The target was a nucleotidyltransferase domain-containing protein: MIEINKHTEEKPNQYEIIPEVVNFIANKLKPKKIILFGSCARGSITSYSDIDLCIVMEEKIEPKERVKLRSMLLMDMLDITDFEIDMFICSEEAWEQKHKDQGTFIGKIYKEGKLLYGR

The starting binder had this sequence: DEDEDEDAELLRRVARRIVAVIEYLLRSKPEEFDDEERLARLANIIIQAYRLLRRAARRHGFSPEKEQILDEIAAAYRRGDYERVAELFRRL

The site ran along a target helix bearing R66, V67, R70, S71, L74, M75 and L78, through a loop at T81 to F83, and into a strand at E84 to D86. The binder met it mainly with its second and third helices. All structures and effects on binding described here were computed, and however reasonable they look, none was measured.

The first candidate carried L39A, shortening a second-helix leucine that rested on target V67. The mutation was computed to be favorable and became the running best. The alanine only grazed target V67 and R70, so the benefit may have come from relieving crowding.

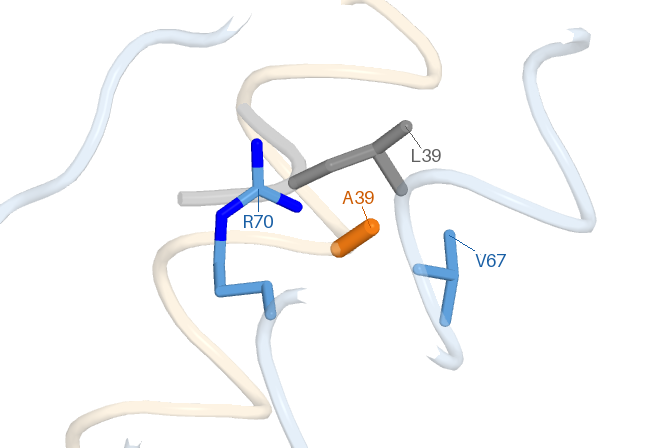
L39A beside target V67 and R70, with the old side chain in gray, the new one in orange and target residues in blue. These views use one predicted model apiece and draw its polar contacts as dashes; the description keeps to bonds found in a majority of the models.

Next came I47Y+R51N+R79V. Binder I47 lay against target L74, M75 and L78. Binder R51 touched target L78, hydrogen-bonded to the loop backbone and formed a salt bridge with target D82, while binder R79 brushed target K68. The set was computed to be strongly unfavorable, leaving no reliable pose. Losing the arginine's reach and charge was a plausible cause, though not an isolated one.

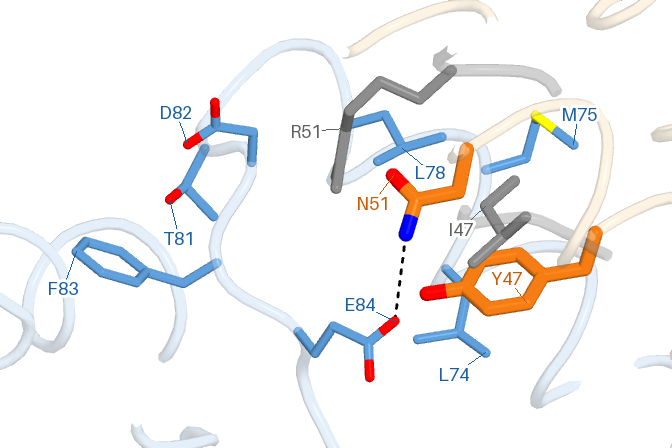
I47Y and R51N near target L74, M75, L78, T81 and D82.

A74L+Y77W+R78K changed three third-helix residues around target M75. Binder A74 grazed it, Y77 leaned on it and target S71, and R78 lay against it while pairing with target D76. This too was computed to be highly unfavorable. No trustworthy complex emerged, perhaps because two enlarged side chains crowded the target helix.

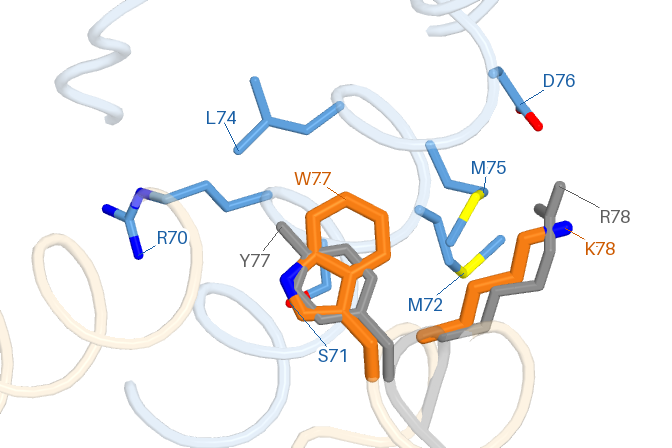
Y77W and R78K laid onto the earlier pose, near target S71, M75 and D76.

In A39E+A74F+R78K, the two alanines had lightly touched target V67 and R70, and target M75, respectively; the arginine had contacted target M75 and D76. The computed effect was very unfavorable, with no dependable placement. A light contact need not mean spare room, and either alanine replacement may have been too large.

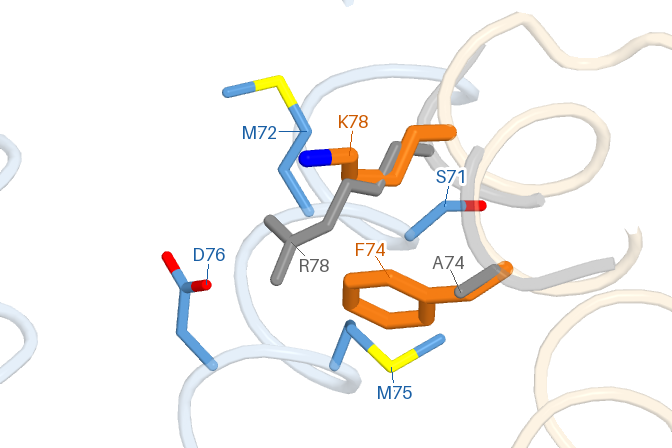
R78K and A74F laid onto the earlier pose, near target M72, M75 and D76.

A39W changed only the alanine beside target V67 and R70. It was computed to be strongly unfavorable, and the binder had no convincing pose. With alanine also preferred to leucine, this suggested that space at position 39 was tight.

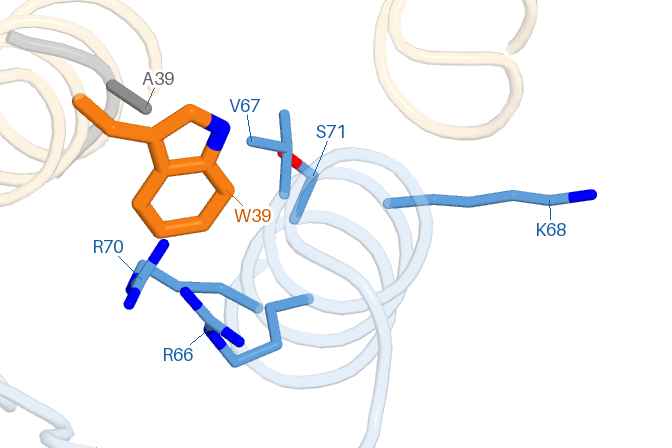
A39W laid onto the earlier pose, beside target V67 and R70.

A39G+R78N+G80S altered that same alanine, the arginine facing target M75 and D76, and a loop glycine skimming target V67 and S71. Together they were computed to be very unfavorable, without a reliable complex. Glycine can weaken a helix, and replacing one can strain a turn, but the three effects could not be separated.

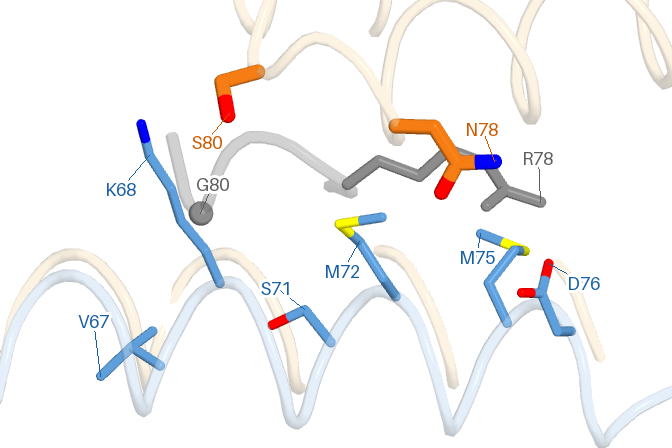
R78N and G80S near target V67, S71, M75 and D76.

N44Q+I47L+R78Q involved binder N44, which hydrogen-bonded to target D86, along with I47 on the hydrophobic patch and R78 by target M75 and D76. The computed result was sharply unfavorable. With no credible pose, there were no contacts to explain why such modest substitutions cost so much.

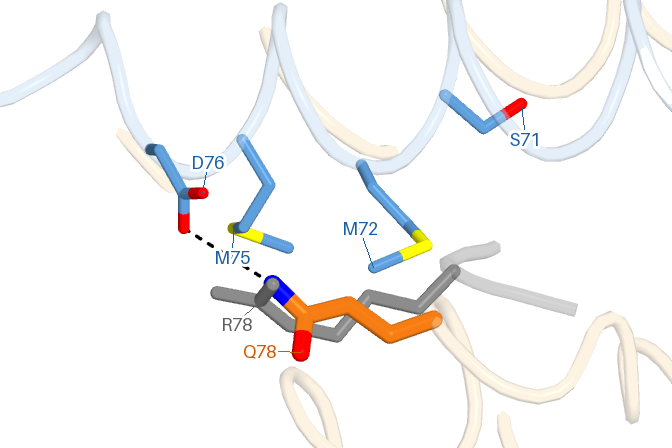
R78Q near target M72, M75 and D76.

D5A replaced a first-helix aspartate that had no stable contact with the target. It was computed to be neutral and was not kept. The alanine stayed out of the interface too.

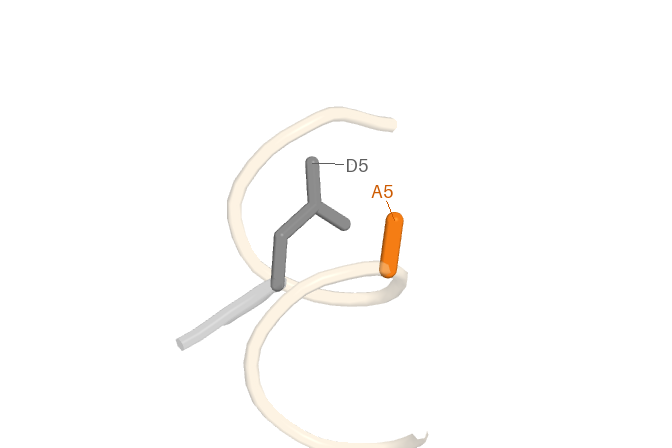
D5A with the old binder laid onto the new pose and no target residue close enough to draw.

The next candidate was A43Q+N44Q+Y77F. Binder A43 had rested on target R70, N44 had bonded to target D86, and Y77 had covered target S71 and M75. The combination was computed to be favorable, and all three mutations joined L39A in the running best. Binder Q43 hydrogen-bonded to target S71 and the V67 backbone and touched target L74. Binder Q44 lay on target E84 and bonded to the I85 backbone, while F77 extended its packing to target L74. The longer amides probably reached new partners as the ring covered more nonpolar surface, though no one mutation could be credited. N44Q had also appeared in an unfavorable set, a reminder that a combination's result does not apply to each member.

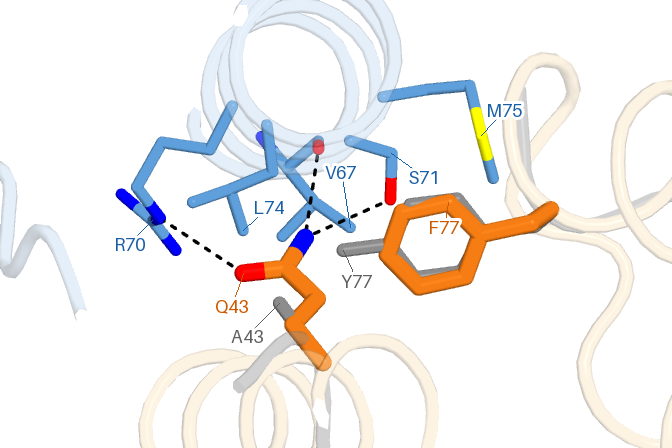
Y77F and A43Q among target V67, R70, S71, L74 and M75.

L25F enlarged a first-helix residue with no lasting target contact. The computed effect was neutral, so the running best stood. The phenylalanine made no steady contact either, and small gains elsewhere around target R66 and R70 brought no evident benefit.

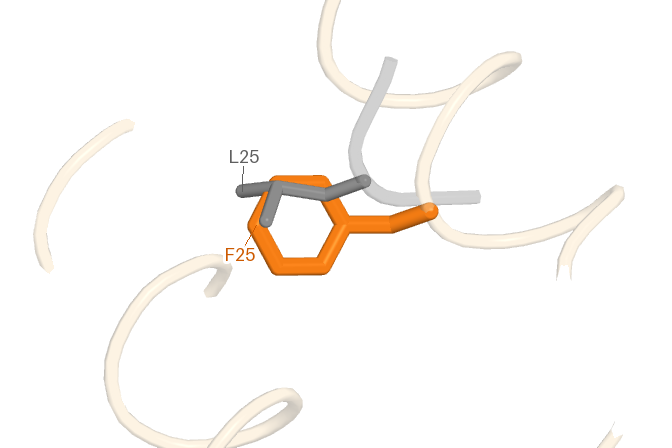
L25F, with no target residue near enough to draw.

E36F+Q44H+Q48Y replaced a glutamate salt-bridged to target R66 and R70, the glutamine bonded to the target I85 backbone, and another glutamine grazing target E84. This was computed to make little difference and was set aside. Binder F36 and Y48 had no steady partners, and H44 only brushed target E84. The lost polar contacts therefore seemed dispensable in this setting.

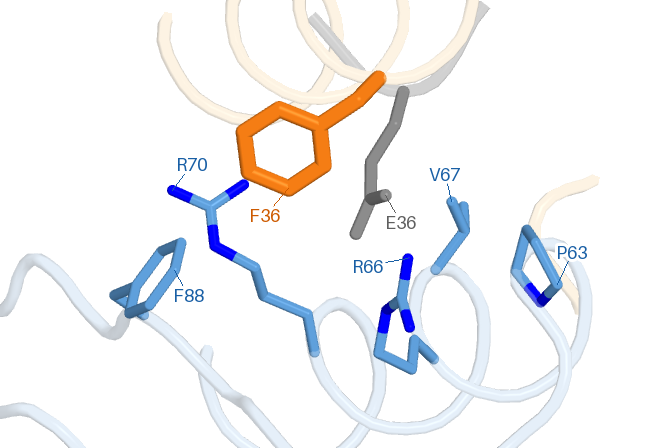
E36F near target R66, V67, R70 and F88.

In Q48K+A74P+R79M, the original residues grazed target E84, rested on target M75 and skimmed target K68, respectively. The candidate was computed to be neutral and was not adopted. Binder K48 gained a salt bridge to target E84, while the other two positions kept their contacts. Any benefit from the charge pair may have been small, or offset by placing proline in a helix.

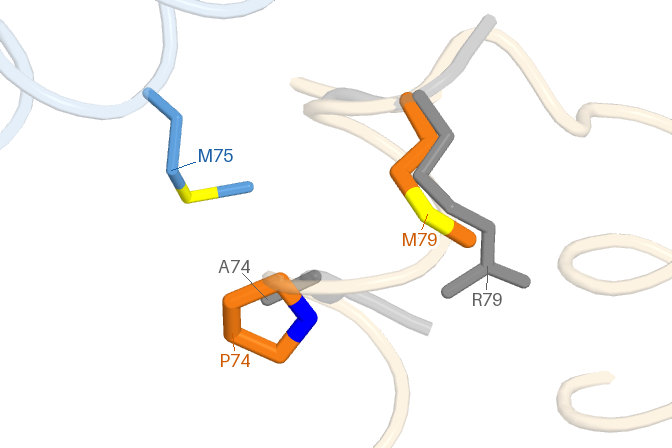
A74P and R79M, shown with target M75.

Y50L exchanged a second-helix tyrosine lying across target M75 and L78. Computed binding was essentially unchanged, and the tyrosine stayed. The leucine kept only the M75 contact, but binder R54 now touched target L78, possibly compensating.

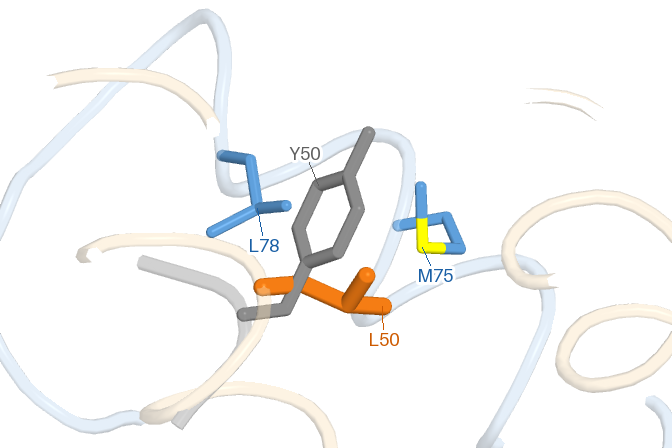
Y50L beside target M75 and L78.

A74L+F77I+Y82D changed the alanine on target M75, the ring over target S71, L74 and M75, and a fourth-helix tyrosine that touched target V67 and hydrogen-bonded to target S71. It was computed to be strongly unfavorable. The binder took a different pose, in which its new leucine met target L78, its isoleucine kept only target M75, and its aspartate had no steady partner. Removing two rings while enlarging the alanine probably spoiled the fit along the target helix.

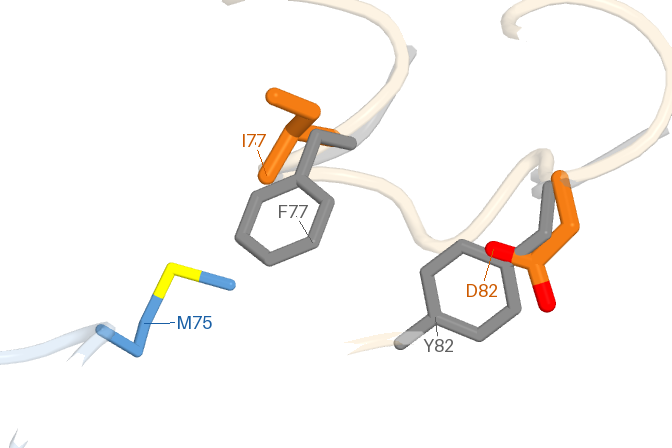
F77I and Y82D near target M75, with the old binder laid onto the new pose.

Q44E+I47W+Y50L altered the glutamine at target E84 and I85, the isoleucine on target L74, M75 and L78, and the tyrosine on target M75 and L78. The computed outcome was neutral, leaving the running best in place. Binder W47 bonded to the target L74 backbone and spread over target L74, L78, D82 and E84, so this position could accept bulk. However, binder E44 sat near the like-charged target E84, and L50 made only faint contact. Gains and losses may have cancelled.

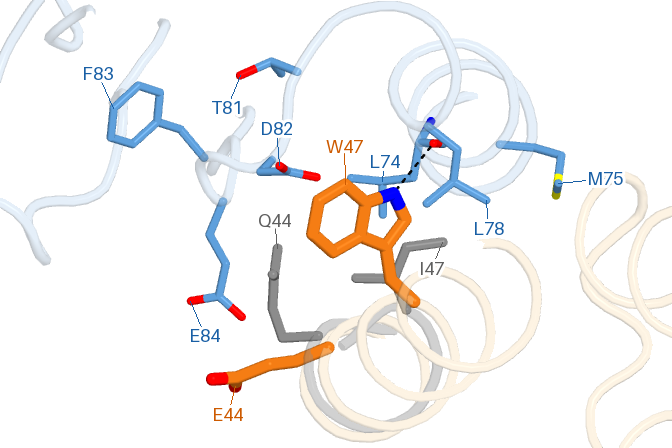
I47W and Q44E near target L74, L78, D82 and E84.

Q48R+R78E+Y82F replaced the glutamine grazing target E84, the arginine that lay on target M72 and M75 and paired with target D76, and the tyrosine at target V67 and S71. These mutations were computed to be favorable and were carried into the running best. Binder R48 both packed against target E84 and formed a salt bridge with it. Binder E78 kept the methionine contacts without the D76 pairing, and F82 stayed on target V67 without the hydrogen bond. The arginine's combined packing and charge may have helped, but its share was not isolated. Evidently position 78 did not need a positive charge here, although several unfavorable candidates had changed it.

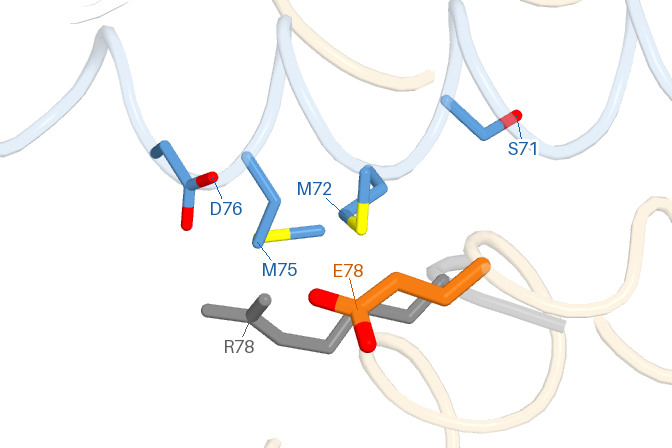
R78E beside target M72, M75 and D76.

That candidate was the best overall. It carried L39A+A43Q+N44Q+Q48R+Y77F+R78E+Y82F and was predicted to bind far better than the start, with a confidently modelled interface.

Its sequence was: DEDEDEDAELLRRVARRIVAVIEYLLRSKPEEFDDEERAARLQQIIIRAYRLLRRAARRHGFSPEKEQILDEIAAAFERGDFERVAELFRRL

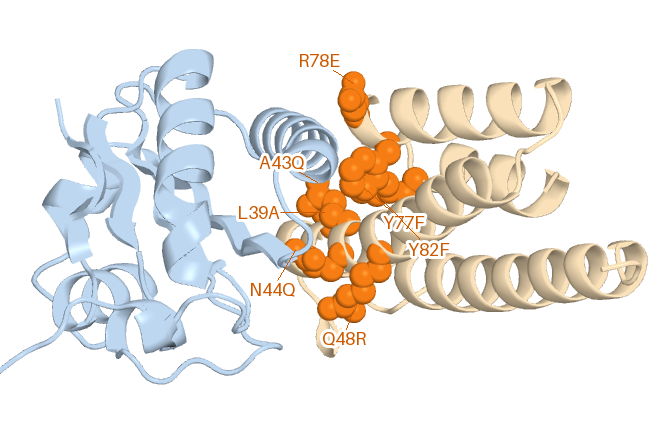
The final complex, with the target in pale blue, the binder in pale orange and side chains that differ from the start as orange spheres.

The predictions favored a binder that covered target L74, M75 and L78 with hydrophobic side chains at positions 47, 50 and 77, and met target V67 with a small alanine at 39 and a ring at 82. Glutamines at binder 43 and 44 supplied hydrogen bonds to the target helix and strand. Arginines at binder 48, 51 and 55 complemented target E84 and D82, while binder 78 offered a long side chain to target M72 and M75. Binder E36 paired with target R66 and R70 but appeared replaceable.

The clearest thing to avoid was bulk at binder 39, the only liability shown by a single mutation. On weaker evidence from combinations, the predictions also argued against leucine or phenylalanine at 74, losing R51, and removing the rings at 77 and 82 together.